# Changes to a minibinder against a universal stress protein

The target is a universal stress protein from Pseudomonadota.

Target sequence: MYKHILVPVDGSDLSTKSFREGVELAKAIGARVTAVSVVIASHAPRGAGTAMLGKHVLEDAAEEYLKGVAAIAREAGVAVETFYVVGDSPHEEIIAAAKARGCDLICMGSHGRSLLAGLFLGNEAASVITGCRIPVLIIR

Starting binder sequence: SNEAFLDAFFAALEELDERIRAEEDTIEDGDRFATIFQDEDGDRYLVTAIPHKDNFILPVEKLN

Predicted structure:
């Protein structure tokens, strides 16, 4: 039985859906939830002094949607922690966060192109699934 | 290499997806659909698809 679920969030509707699904499971089994956001530093605009301001905007946005998902968990009566990390490799940061927090399940949405077999799994989600021993619940 | 490993992993998922779709109307939460794939070095891995509502849990376990 899972005790601590990590949910990566990026402010998208899919990530919010995956967070709600993770909270629903956590409530049913008595687990706690951690939301993590990966802030991609390479998205900061270039220019003298503006790169630091652009980075702060991305960090502020992450904190804002993390507050939003924290409220979802608290309303459901599920223990929640939130944080962001700065990095350019979301799958690596997600794996590291799960290990550092002692998570035993990762719950994430995945966008992928439907291949011939109808798979909806992108390379980032596949890299999380195969890059550690922590099981992953994929939200469609 | 990671690329060859991921190619083998995706091929295994494609096989599982076909089997899952063939049984779509009878699937229950906690059912297990599993297959084995190999990397370039011949190491074998078990991938399991476990339905949970409209979603799946996808554990991967190295064999040996």
């Amino acid at each position: 039985m899972y005790k601590h679920i990590l949910v990566p969030v990026d402010g998208s509707d899919l990530s919010t859906k995956s967070f709600r699904e993770g909270v629903e499971l956590a409530k049913a089994i008595g687990a706690r939830v951690t939301a993590v956001s990966v802030v991609i530093a390479s998205h900061a605009p270039r220019g003298a002094g503006t790169a630091m301001l652009g980075k702060h905007v991305l960090e502020d946005a992450a904190e804002e949607y993390l507050k939003g998902v924290a409220a979802i968990a608290r309303e459901a009566g599920v223990a929640v922690e939130t944080f962001y990390v700065v990095g350019d490799s979301p799958h690596e940061e997600i794996i590291a966060a799960a290990k550092a927090r002692g998570c035993d399940l990762i719950c994430m949405g995945s966008h992928g192109r439907s291949l011939l077999a109808g798979l909806f799994l992108g390379n980032e989600a596949a890299s999380v699934i195969t890059g550690c021993r922590i099981p992953v619940l994929i939200i469609r | 290499s990671n690329e060859a490993f991921l190619d083998a992993f995706f091929a295994a998922l494609e096989e599982l997806d076909e089997r899952i779709r063939a049984e779509e109307d009878t699937i229950e939460d906690g059912d297990r659909f599993a297959t084995i794939f190999q990397d370039e070095d011949g190491d074998r891995y078990l991938v399991t698809a476990i339905p949970h509502k409209d979603n799946f849990i996808l554990p991967v376990e190295k064999l040996n």

Every structure and outcome here is predicted by computation, and none is measured.

## F to D at position 10

With aspartate at this position in the binder's helix, the variant ranks worse than the starting design. F10 rests against target L121 and A126, whereas the variant cannot be placed reliably. A charge probably suits this nonpolar patch poorly.

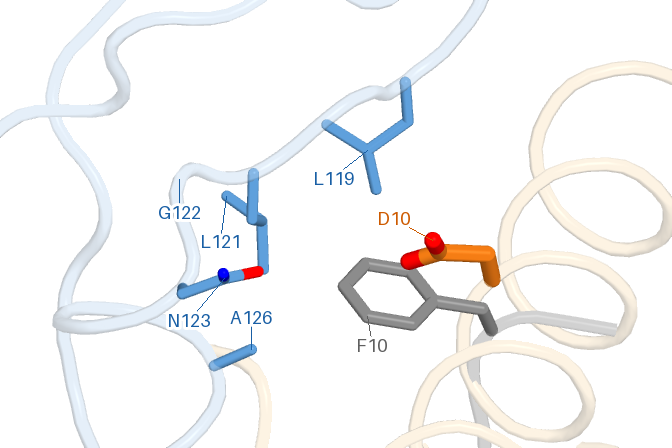
F to D at position 10 near target L121 and A126, with the old side chain gray, the new one orange and the target blue. Only one of the repeated predictions is pictured each time, with dashes for its possible hydrogen bonds; only those that persist from model to model count as bonds in the text.

## F to L at position 10 and I to T at position 57

Predicted affinity falls sharply with this pair. Leucine removes the ring that covers target L121 and A126, while threonine puts a polar group where the binder's third strand meets target L137. No dependable complex emerges, and the two effects cannot be separated.

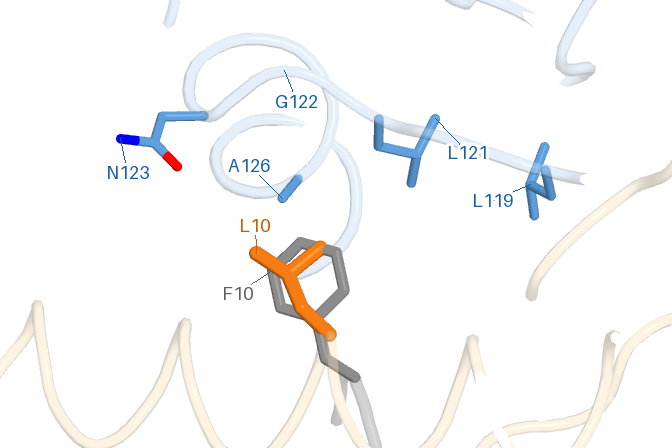
F to L at position 10, beside target L121 and A126.

## D to A at position 17

Alanine here is predicted to be harmless, and the starting design remains the incumbent. In the binder's helix, D17 only grazes target A117; A17 leans on target L116, without evident benefit.

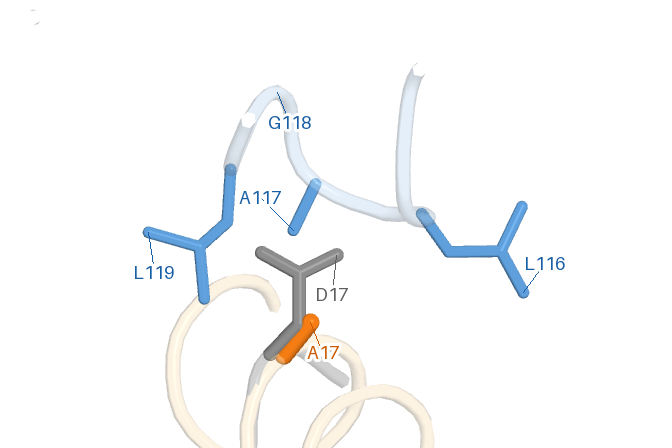
D to A at position 17, with target L116 and A117.

## F to L at position 5 and I to E at position 57

Together these changes rank far worse. In the incumbent, helix residue F5 lies on target T130 and I57 on target L137; the variant has no convincing bound arrangement. Both polar replacements of I57 accompany large losses, suggesting a need for hydrocarbon there, though neither is tested alone.

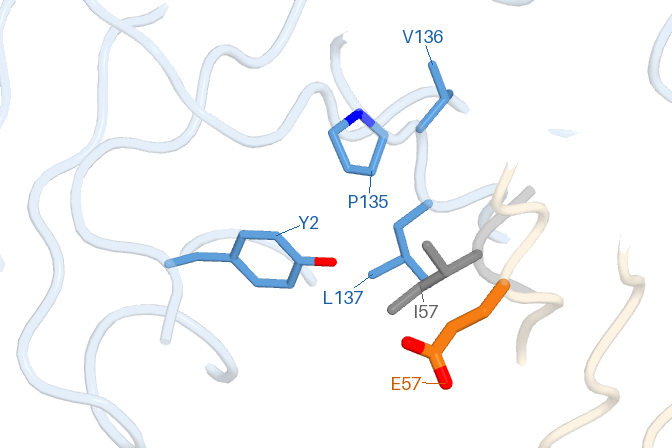
I to E at position 57, near target Y2 and L137.

## F to Y at position 56

Tyrosine leaves predicted binding essentially unchanged and is not adopted. Binder Y56 keeps the strand-to-strand backbone hydrogen bond with target I138 and also contacts target L116. The site appears to tolerate a hydroxyl on the ring.

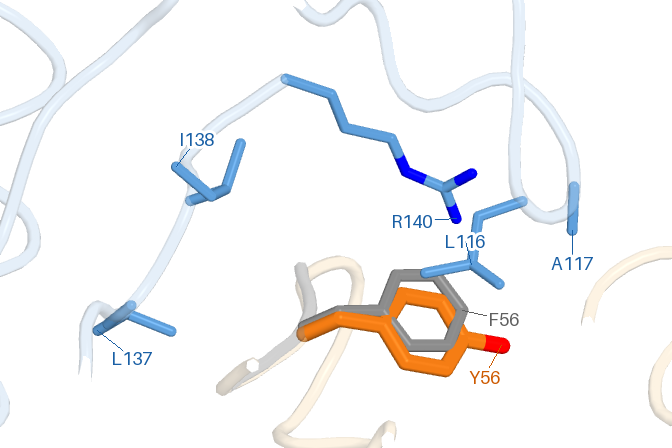
F to Y at position 56, with target L116 and I138.

## V to A at position 60

The alanine variant ranks about level with the incumbent, so valine stays. Binder V60 makes a backbone hydrogen bond to target R133, whereas A60 nestles against target I129 and T130. A small side chain seems sufficient at this point on the strand.

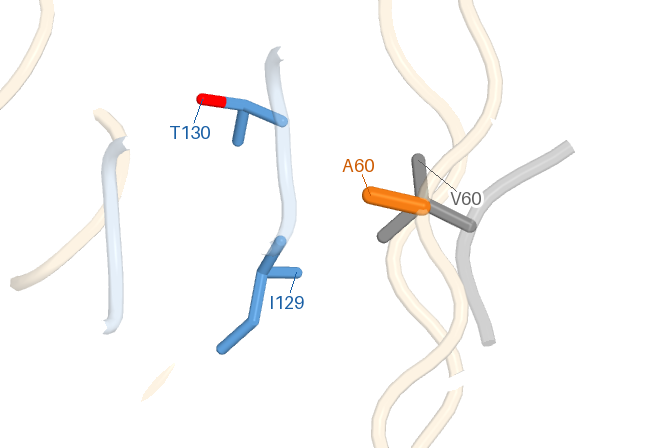
V to A at position 60, beside target I129 and T130.

## F to A at position 56

Removing this ring is predicted to be harmful. Binder F56 pairs with target I138 through backbone atoms that alanine also has, yet the variant's placement becomes uncertain. The large side chain may help hold the strand in position.

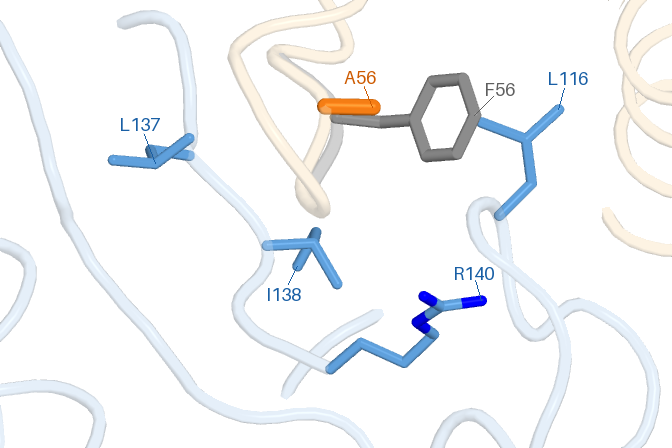
F to A at position 56, near target L116, I138 and R140.

## A to L at position 49 and L to I at position 58

The modelled interface improves, and this variant becomes the incumbent. Binder I58 retains leucine's contact with target I129 and its backbone bond to target V136, and also reaches target I138. Position 49, in the binder's second strand, has no persistent target contact before or after. A closer fit of isoleucine is plausible, but neither change is isolated.

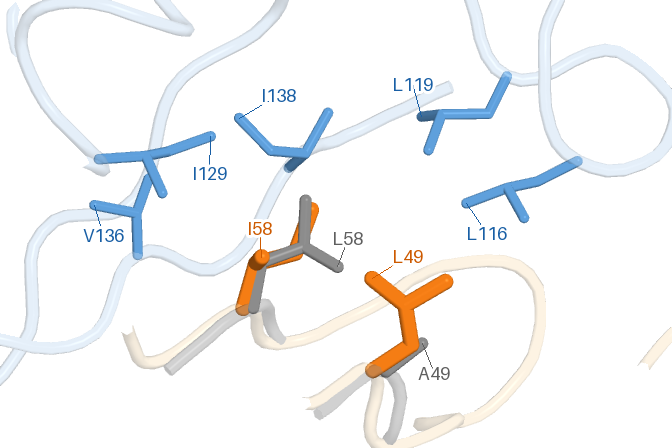
L to I at position 58 and A to L at position 49, with target I129, V136 and I138.

## D to A at position 17

On the new incumbent, predicted affinity rises with alanine, which is carried forward. Here binder D17 touches target L115 and L116 and hydrogen-bonds to the backbone of L116 and A117. A17 gives up those bonds but keeps both leucine contacts. Elsewhere, binder D7 gains a salt bridge to target R113, and binder F10 meets target G122.

Position 17 now sits more closely against the leucines than in the starting design, which may explain why removing its charge helps only here.

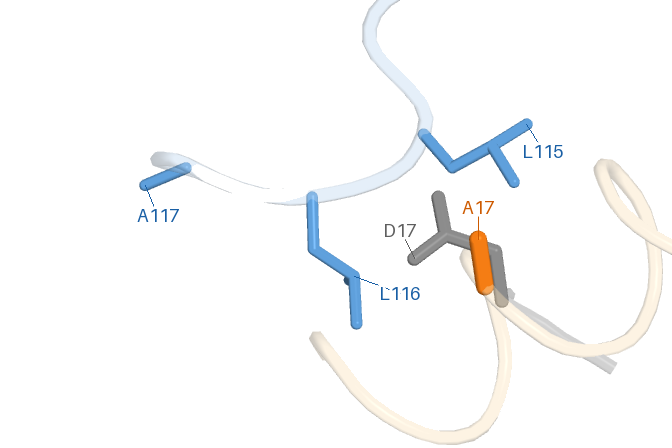
D to A at position 17, beside target L115, L116 and A117.

## D to E at position 7, D to G at position 54 and P to S at position 59

This variant ranks far better and takes over as the incumbent. Binder E7 preserves the salt bridge to target R113, and loop residue G54 preserves a backbone hydrogen bond to target R140. Binder S59 contacts target P135, where proline had no lasting partner. The contacts of binder F10 with target G122 and binder A17 with target L115 lapse.

These modest differences do not explain so large a gain. Glycine may ease the turn, and removing proline may regularize the strand, but the individual contributions are unknown.

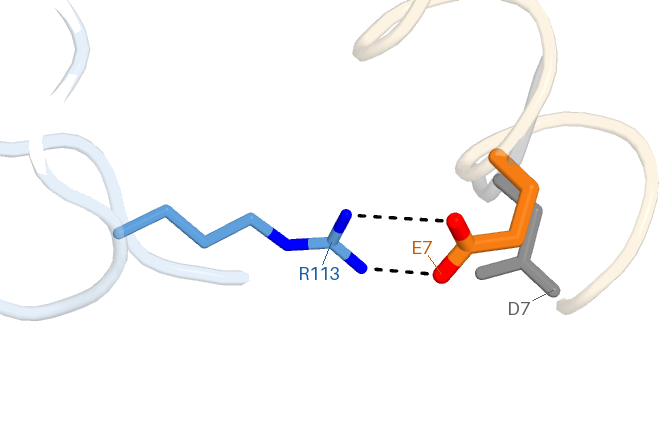
D to E at position 7, with target R113.

## N to R at position 2, I to T at position 50 and V to W at position 60

Predicted binding is greatly reduced by this combination. In the binder's helix, R2 gains a hydrogen bond to target T130, while strand position 50 still has no steady contact. W60 keeps valine's contact with T130, adds target R133 and bonds to the backbone of target I129 and C132.

However, binder L6 shifts from target A126 to T130, and binder E7 and F9 lose target R113 and L121, respectively. The bulky indole may displace the helix.

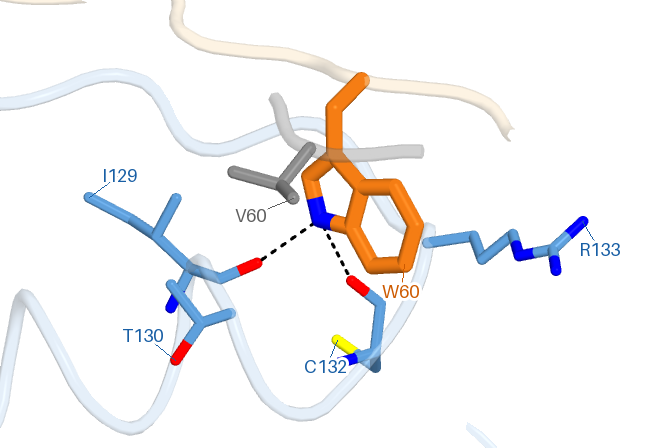
V to W at position 60, among target I129, T130, C132 and R133.

## Q to T at position 38, F to L at position 56 and V to W at position 60

The three changes together rank worse. Position 38, in the binder's first strand, has no stable target contact either way. Binder L56 touches target L115 in place of the ring's L116, L119 and R140. W60 repeats its added contacts, and the helix suffers the same three losses.

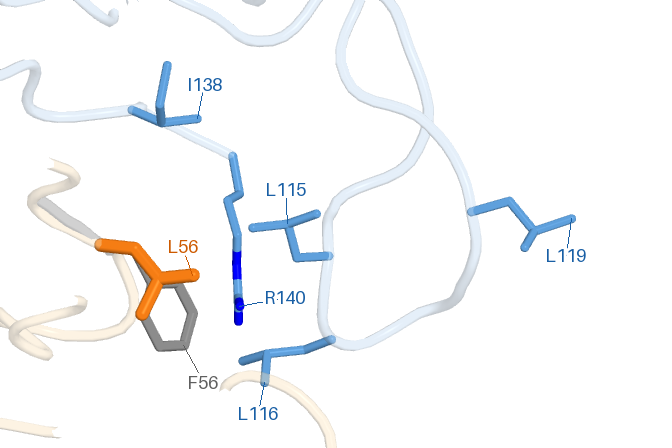
F to L at position 56, with target L115, L116, L119 and R140.

## N to R at position 2 and V to W at position 60

With this pair, the modelled interface deteriorates severely. Binder R2 and W60 form their new hydrogen bonds again, while the helix again loses contacts with target A126, R113 and L121. The large loss therefore does not require the change at position 50.

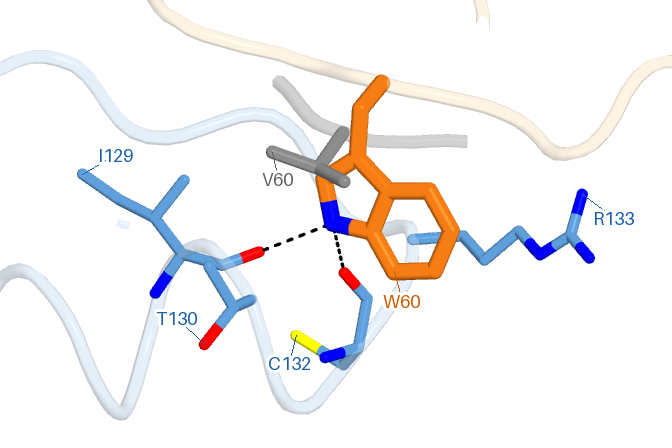
V to W at position 60, near target I129, T130 and C132.

## F to L at position 56 and V to W at position 60

Predicted affinity falls steeply when these two are combined. Binder L56 keeps the backbone bond to target I138 but, of the ring's partners, only L119. W60 again bonds to the target backbone. Despite some new helix contacts, binder F5, L6 and E7 lose target T130, A126 and R113, respectively. The contacts do not clearly explain why the version that also changes position 38 fares less badly.

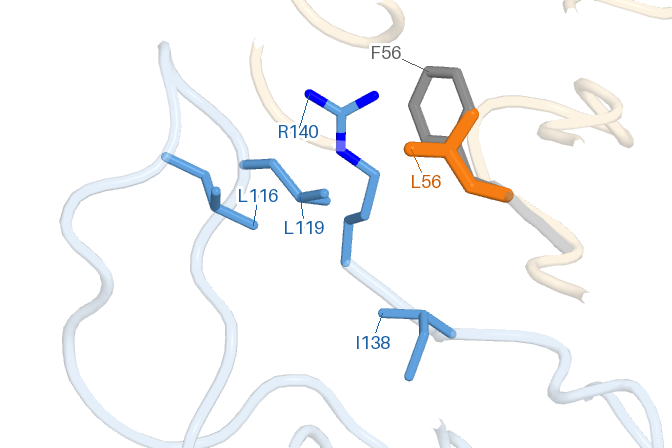
F to L at position 56, beside target L119 and I138.

## E to D at position 7, E to A at position 14 and A to D at position 17

These helix changes are predicted to be harmful as a group. The shorter binder D7 loses the salt bridge to target R113, and position 14 remains marginal. D17 trades alanine's contact with target L116 for glancing ones nearby, and binder I20 loses L116 too. A returning charge beside that leucine may contribute.

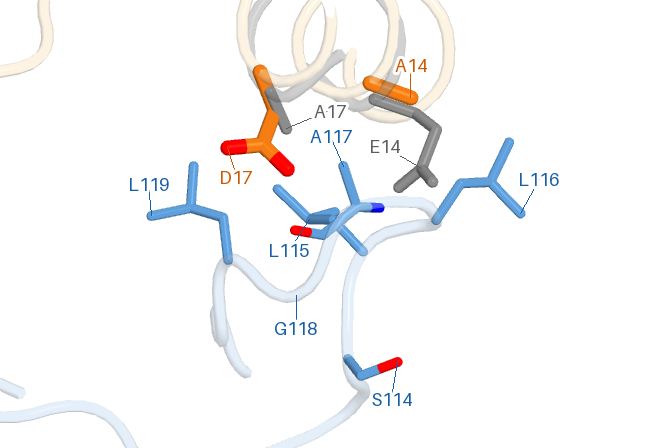
A to D at position 17 and E to A at position 14, along target S114 to L119.

## Q to T at position 38 and F to L at position 56

Predicted binding is reduced by this pair. Binder position 38 still has no steady partner. L56 holds target L116 and L119 but loses R140, and binder L6, I20 and R21 each lose a contact. With V60 intact, the result suggests that leucine is an incomplete substitute for the ring.

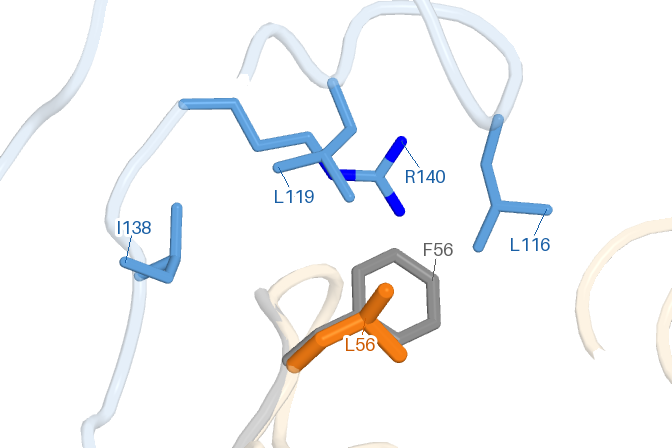
F to L at position 56, near target L116, L119 and R140.

## K to R at position 62

Arginine makes no appreciable difference to the ranking, and the incumbent stands. Neither basic residue, near the end of the binder's third strand, engages the target consistently.

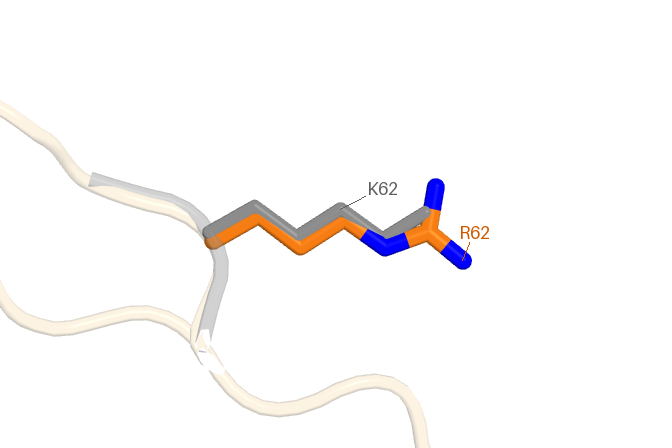
K to R at position 62, with no target residue close enough to draw.

## R to E at position 21 and V to W at position 60

The variant carrying both ranks far worse. Binder E21 stays against target L116, but its hydrogen bond goes to the backbone of target A117 rather than L115. W60 bonds to target I129 and C132, while binder L6 and F9 lose target A126, and F9 also loses target L121. Tryptophan is never tested alone, but disturbed helix contacts accompany it every time.

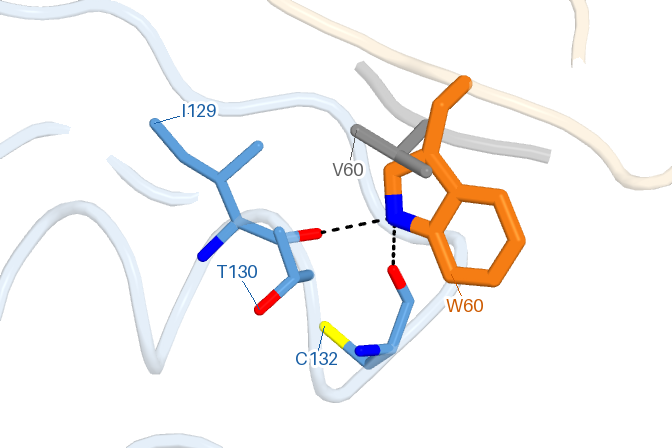
V to W at position 60, with target I129, T130 and C132.

## What the predictions favor

The best design ranks far above the start and has a confidently predicted interface. It carries E7, A17, L49, G54, I58 and S59.

Final sequence: SNEAFLEAFFAALEELAERIRAEEDTIEDGDRFATIFQDEDGDRYLVTLIPHKGNFIISVEKLN

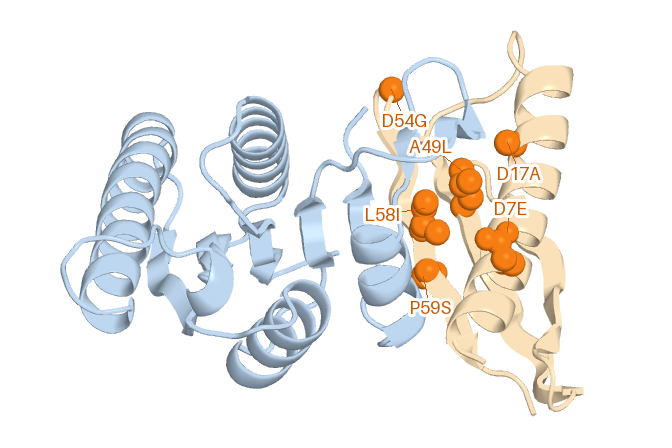
The final complex, with the target pale blue, the binder pale orange and side chains that differ from the start as orange spheres.

The predictions favor a binder strand whose positions 56 and 58 pair with the backbone of target I138 and V136. The preferred side chains are an aromatic ring at 56, facing target L116, L119 and R140, and branched hydrocarbons at 57 and 58, against target L137 and I129. Position 60 does best kept small. G54 and S59 are supported only as a group with E7, and I58 only together with L49.

Alongside the strand, they favor a helix with a nonpolar face. Binder F5, L6, F9 and F10 cover the patch formed by target L121, A126, I129 and T130, while binder A17 and I20 meet target L116. An acidic residue at 7 pairs with target R113.

The models disfavor aspartate at 10 and, once the helix lies close, at 17. They also argue against losing the ring at 56 and, from combined changes only, against polar residues at 57 and tryptophan at 60. Extra hydrogen bonds at one site do not appear to repay the loss of contacts along the helix.